Student: The target is an archaeal ArnR1-like winged helix-turn-helix domain-containing protein, or possibly one domain of it. Its site is a largely helical surface together with the loop at the start of the chain, and the binder is a 72-residue minibinder.

Target sequence: MERPDLYVLARFLDKLYHDGPRMKKTNLQLRVGLNYPRFIEYLDWLVSHGFVEKIVEEGTELYSLSTQGLDAYRHLVVWIRETMKGMRI

Starting binder: SPETLKDLIKELKKKEKEIKKKYKDPKEQRIELRKLSLEGGKKMQQIADANPNIDPQDFLEVISIMNSLWRQ

Structure prediction before any mutation:
Amino acid sequence: MERPDLYVLARFLDKLYHDGPRMKKTNLQLRVGLNYPRFIEYLDWLVSHGFVEKIVEEGTELYSLSTQGLDAYRHLVVWIRETMKGMRI
Amino acid sequence: SPETLKDLIKELKKKEKEIKKKYKDPKEQRIELRKLSLEGGKKMQQIADANPNIDPQDFLEVISIMNSLWRQ
Repeated sequence: MERPDLYVLARFLDKLYHDGPRMKKTNLQLRVGLNYPRFIEYLDWLVSHGFVEKIVEEGTELYSLSTQGLDAYRHLVVWIRETMKGMRI
Repeated sequence: SPETLKDLIKELKKKEKEIKKKYKDPKEQRIELRKLSLEGGKKMQQIADANPNIDPQDFLEVISIMNSLWRQ
């Protein structure tokens, strides 16, 4: 992914924070509301940069915020909400 | 214009100090710090757009600074 949108990244962090930990891939996709190609690009970006952890349990892929992902949530999502009133994440 | 998140961190800290020296009125200082915070967010997006291999720690430090600038 060549151009991550910070607001889309923030949506992933927000859903993993509130609906996680250990979210199934399909549930996460539903919650962030992206088509599959775009969803996978962002998810792979978040995992590869260490913001999201992938765990495989009995063949099921589960996703959680890492320590860095929690830090990113606390700073990025809060900053977006405070600076852009009316935005729903 | 900063090319890396490390350069942006340095720029934001330098401009924060300059704003605190220049603006003695708390209301005016807060307005300028908030403008700097928004500028930081815009520049962070530009750097992320140009460089897919950013350091997560630098990313976290930039957004921590932006949040601190906004909340002062």

How are the mutants judged?

Tutor: Structures and outcomes alike are computed rather than measured, with each effect coming from a comparison of predicted interfaces. Every mutant is built on and compared with the reference, meaning the best design so far.

Student: What does p.Ile54Phe do, in the loop between the binder's second and third helices?

Tutor: It is predicted to diminish binding. Ile54 rests against the target's Trp45, whereas the mutant has no reliably modelled pose. An aromatic ring may fit poorly here.

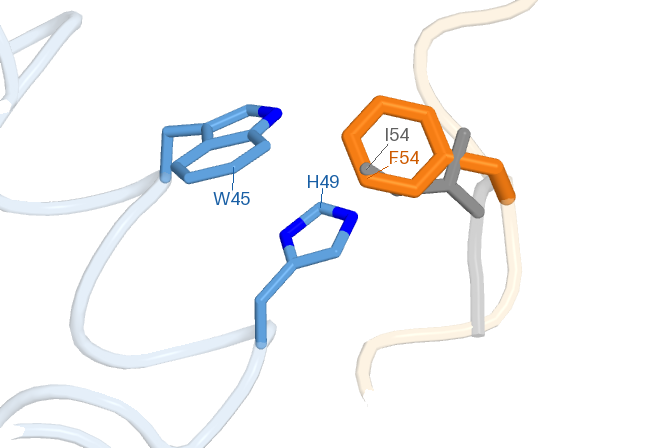
The mutation p.Ile54Phe, with the old side chain in gray, the new one in orange and target residues Trp45 and His49 in blue. Dashes in these pictures mark polar contacts in a single prediction; the text counts only contacts that most of the models share.

Student: And a smaller side chain there, p.Ile54Val?

Tutor: That also underperforms in silico, and the binder's placement is again uncertain. Valine is one carbon short of isoleucine, so the two mutants suggest that contact with the target's Trp45 depends on size and shape as well as hydrophobicity.

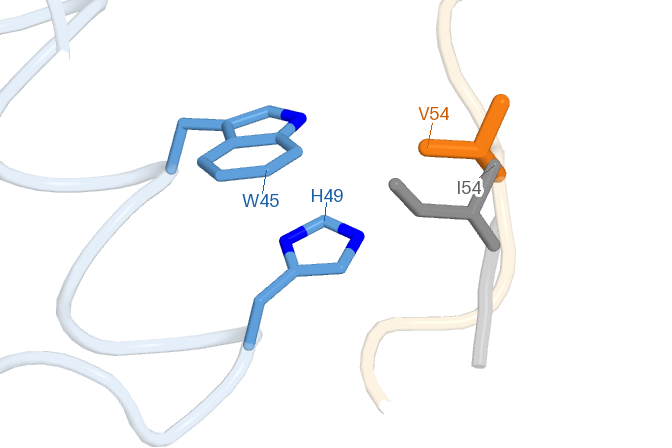
The mutation p.Ile54Val beside target Trp45 and His49.

Student: What about p.Leu38Lys, in the second helix?

Tutor: Binding is predicted to diminish. Leu38 lies against the target's Trp79 and Thr83. The mutant yields no dependable pose, but a charge is plausibly unwelcome on this largely nonpolar patch.

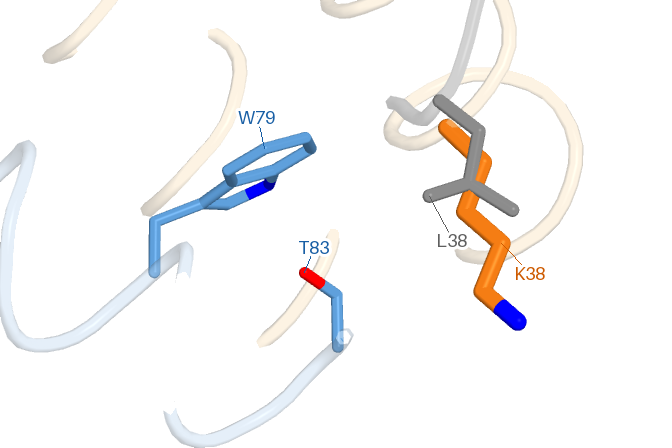
Target Trp79 and Thr83 around p.Leu38Lys.

Student: Further along that helix, how does p.Gln45Ala fare?

Tutor: It underperforms the reference in silico. Gln45 hydrogen-bonds to the backbone of target Pro4 and Leu6 and also leans on Leu6. Alanine's methyl group cannot form those bonds, which may be why no trustworthy pose emerges.

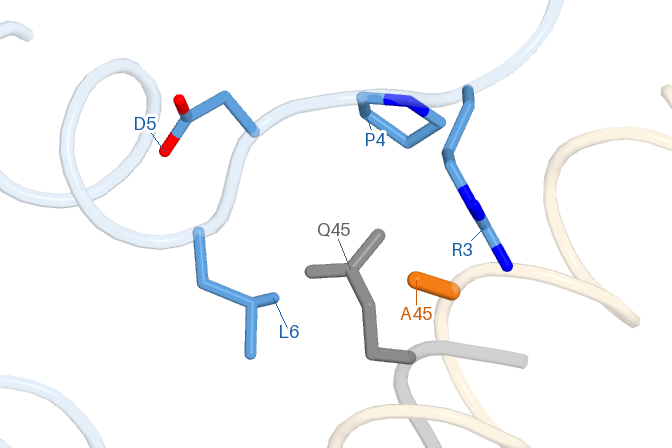
The mutation p.Gln45Ala with target Arg3, Pro4, Asp5 and Leu6.

Student: What happens with p.Met66Phe, in the third helix?

Tutor: It is predicted to diminish binding sharply. Met66 lies against the target's Trp79, and with phenylalanine the complex cannot be modelled with confidence. Flexible methionine may follow the tryptophan's surface in a way a rigid ring cannot.

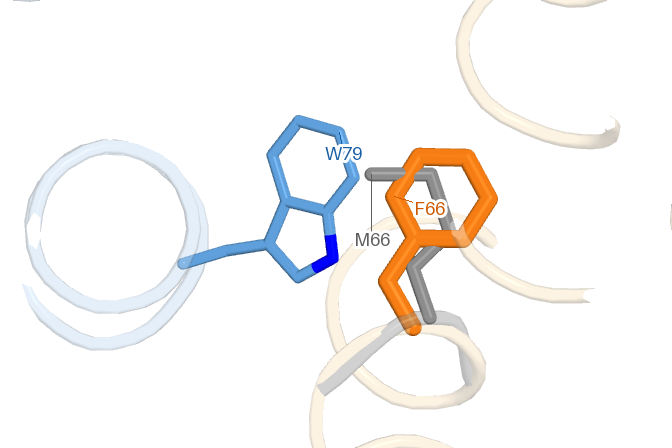
The p.Met66Phe mutant laid onto the earlier design's pose, with target Trp79.

Student: And its neighbour, p.Asn67His?

Tutor: This mutant outperforms in silico and becomes the reference. Asn67 only grazes target Arg74, His75, Val78 and Trp79. Histidine hydrogen-bonds to His75 and sits against both His75 and Val78, so its polar ring seems to bridge the gap better. Elsewhere, binder Pro56 gains contact with target His49.

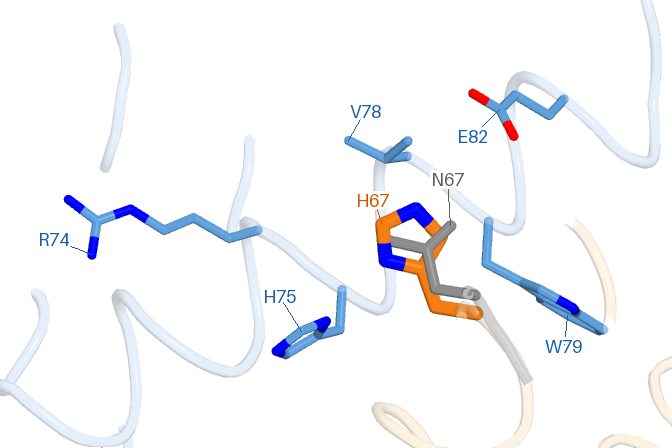
The mutation p.Asn67His among target Arg74, His75, Val78, Trp79 and Glu82.

Student: Back in the second helix, what does p.Met44Leu do?

Tutor: It is predicted to boost binding greatly, and it joins His67 in the reference. Both side chains touch the target's Leu6, so the contacts don't explain the gain. Perhaps the branched, less flexible leucine fits more snugly.

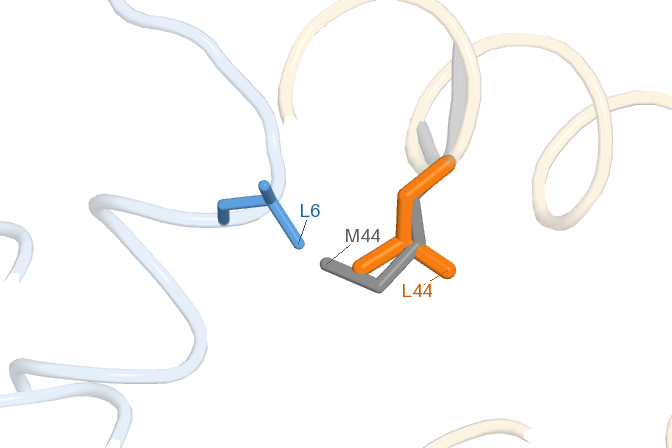
The mutation p.Met44Leu next to target Leu6.

Student: How does p.Leu38Met compare?

Tutor: It underperforms in silico. Methionine keeps the contacts with target Trp79 and Thr83, and binder Gln45 even gains a hydrogen bond to the backbone of target Pro4 relative to the current reference. Nothing in those contacts accounts for the loss.

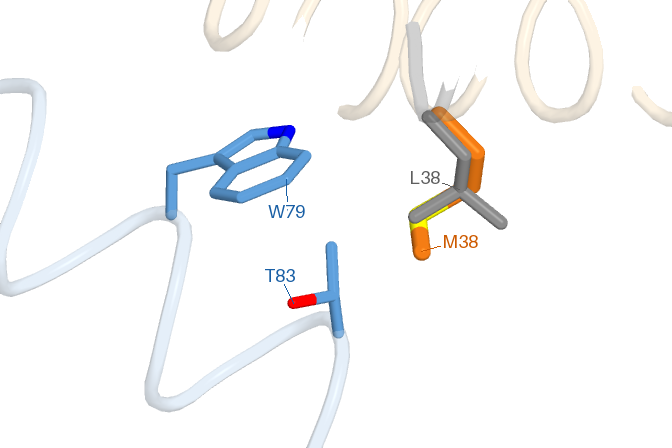
Target Trp79 and Thr83 around p.Leu38Met.

Student: What about p.Met66Ser?

Tutor: Predicted binding diminishes steeply, and no reliable pose remains. Small, polar serine probably cannot cover the target's Trp79 as methionine does. Taken with phenylalanine, this suggests a need for both nonpolar length and flexibility.

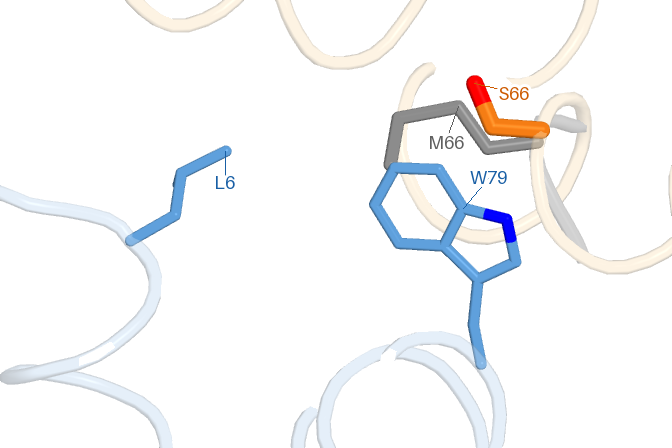
The mutation p.Met66Ser with target Leu6 and Trp79.

Student: And p.Leu38Phe?

Tutor: That mutant underperforms by a wide margin in silico. The ring touches the target's Trp79 but loses Thr83. Since methionine keeps both and still falls short, leucine's particular shape may matter beyond which residues it reaches.

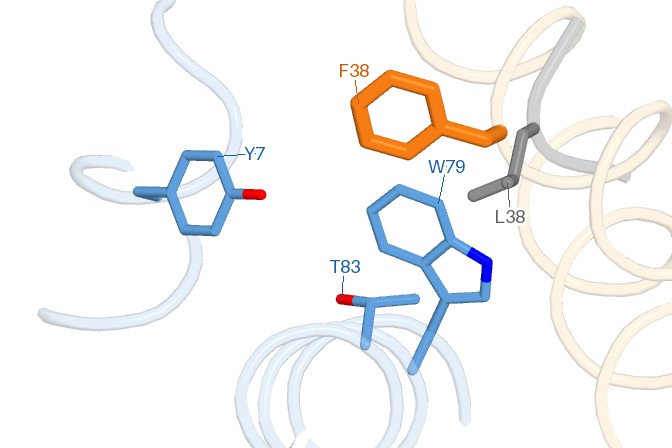
The mutation p.Leu38Phe with target Tyr7, Trp79 and Thr83.

Student: What is the effect of p.His67Thr?

Tutor: It is predicted to diminish binding greatly. Threonine hydrogen-bonds to the backbone of target His75 but gives up histidine's packing against His75 and Val78, and binder Leu38 loses touch with target Trp79. A short side chain that branches near the backbone may reach poorly, and it generally suits a helix less well.

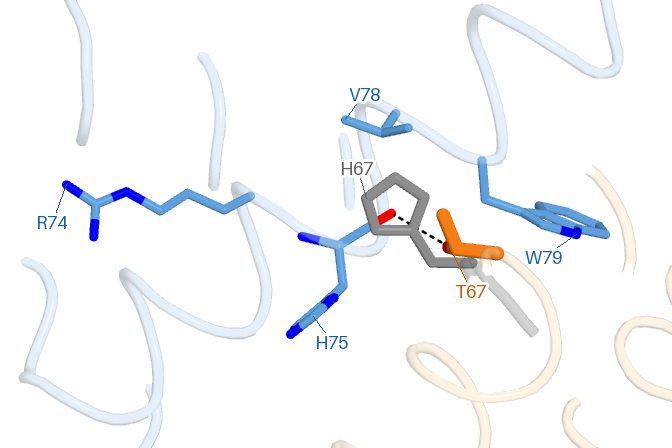
The mutation p.His67Thr facing target Arg74, His75, Val78 and Trp79.

Student: Earlier in the third helix, how does p.Leu60Val do?

Tutor: In silico, it underperforms heavily. Leu60 nestles among target Phe51, Gln68, Asp71 and Ala72, while valine reaches only the last two. Binder Ile63 also loses target Ala72. New contacts from binder Ile54 to target His49 and from binder Pro56 to target Gln68 do not compensate, so valine probably leaves this spot underfilled.

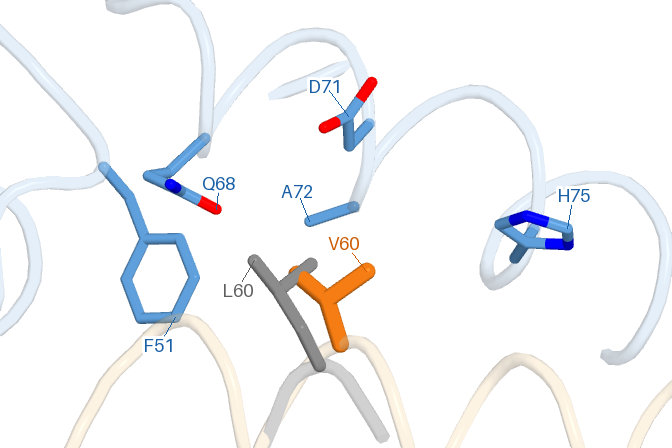
Target Phe51, Gln68, Asp71, Ala72 and His75 around p.Leu60Val.

Student: What does p.Ala48Leu do, in the second helix?

Tutor: It is predicted to boost binding and is carried forward with Leu44 and His67. Alanine has no consistent contact with the target, whereas leucine reaches its Pro4 and Leu6, probably burying more nonpolar surface.

The surroundings adjust too. Binder Gln45 gains a hydrogen bond to the backbone of target Pro4, while binder Pro52 meets that same proline and forms a backbone hydrogen bond with target Trp45. Binder Leu38 and Phe59 lose their contacts with target Trp79 and Trp45, respectively.

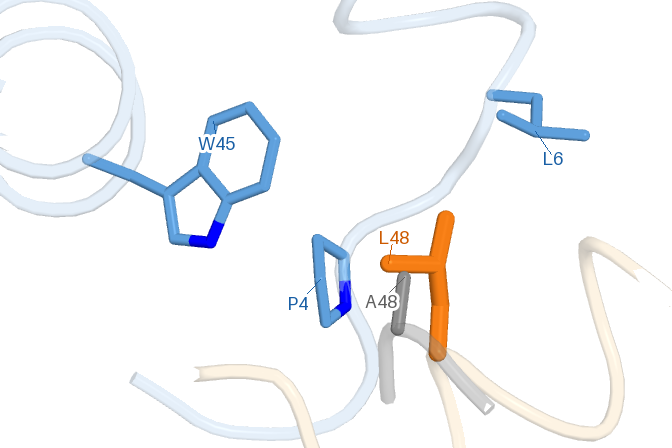
The mutation p.Ala48Leu with target Pro4, Leu6 and Trp45.

Student: Near the binder's C-terminus, what about p.Trp70Tyr?

Tutor: Predicted binding is about unchanged, so the reference keeps Trp70. Either ring lies against target Glu82 and Thr83, suggesting that the smaller aromatic covers this surface adequately.

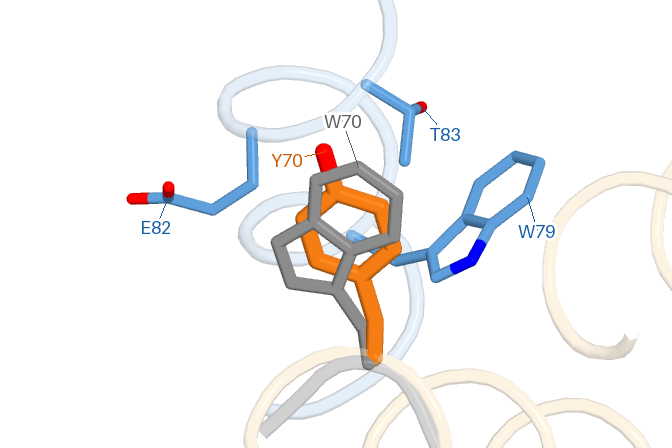
The mutation p.Trp70Tyr beside target Trp79, Glu82 and Thr83.

Student: How does p.His67Glu fare?

Tutor: It roughly matches the reference in silico, and His67 stays. Glutamate keeps a hydrogen bond to target His75 without histidine's packing against His75 and Val78. That packing therefore seems dispensable here, and its loss alone is unlikely to explain the threonine result.

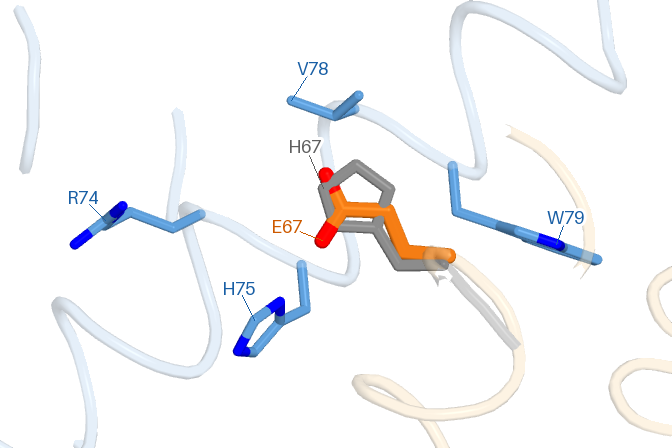
Target Arg74, His75, Val78 and Trp79 around p.His67Glu.

Student: And the opposite charge, p.His67Lys?

Tutor: Predicted binding again holds about level, leaving the reference as it is. Lysine lies along target His75 and Val78, and its hydrogen bond goes to the backbone of target Arg74 instead. Reach and hydrogen bonding appear to count for more than charge.

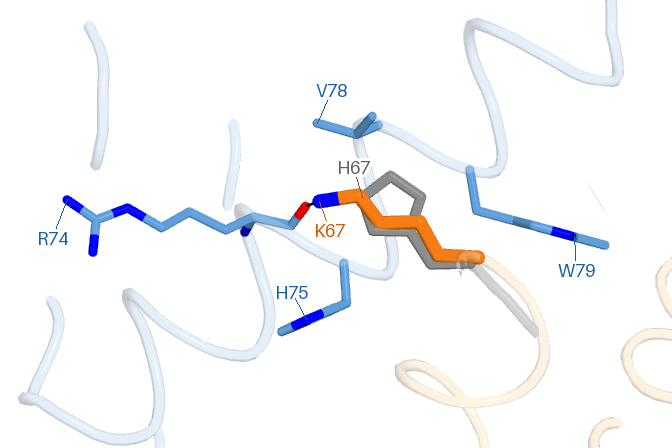
The mutation p.His67Lys facing target Arg74, His75, Val78 and Trp79.

Student: Which design is best overall?

Tutor: The one carrying p.Met44Leu, p.Ala48Leu and p.Asn67His. It far outperforms the starting binder in silico, and its interface is predicted with confidence.

Its sequence: SPETLKDLIKELKKKEKEIKKKYKDPKEQRIELRKLSLEGGKKLQQILDANPNIDPQDFLEVISIMHSLWRQ

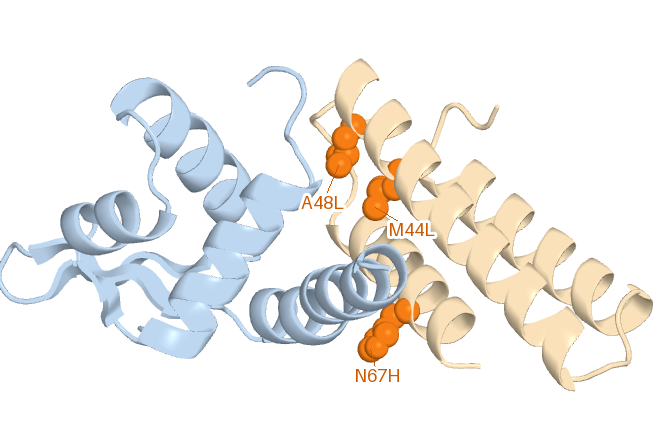
The whole final complex, with the target in pale blue, the binder in pale orange and the side chains that differ from the start as orange spheres.

Student: So what does this target want from a binder?

Tutor: The predictions favor closely fitted nonpolar side chains, supported by hydrogen bonds. Around the target's Pro4 and Leu6, that means leucines at binder positions 44 and 48, with Gln45 bonding to the target backbone. They also favor the binder's Ile54 against target Trp45 and His49, and its Leu60 reaching from target Phe51 to Ala72.

Further along the target's C-terminal helix, they prefer the binder's flexible Met66 on target Trp79 and its Leu38 by target Thr83. Binder position 70 takes tryptophan or tyrosine. Position 67 does best with a longer side chain that can hydrogen-bond near target His75, with histidine, glutamate and lysine about equal.

The changes to avoid, on these predictions, are shortening the binder's side chains at 45, 54, 60 or 66, placing asparagine or threonine at 67, and using lysine at 38 or methionine at 38 or 44. Bulk alone is no recipe either: leucine helps at 48, where alanine makes no steady contact, but phenylalanine is predicted to diminish binding at 38, 54 and 66, where a side chain already meets the target.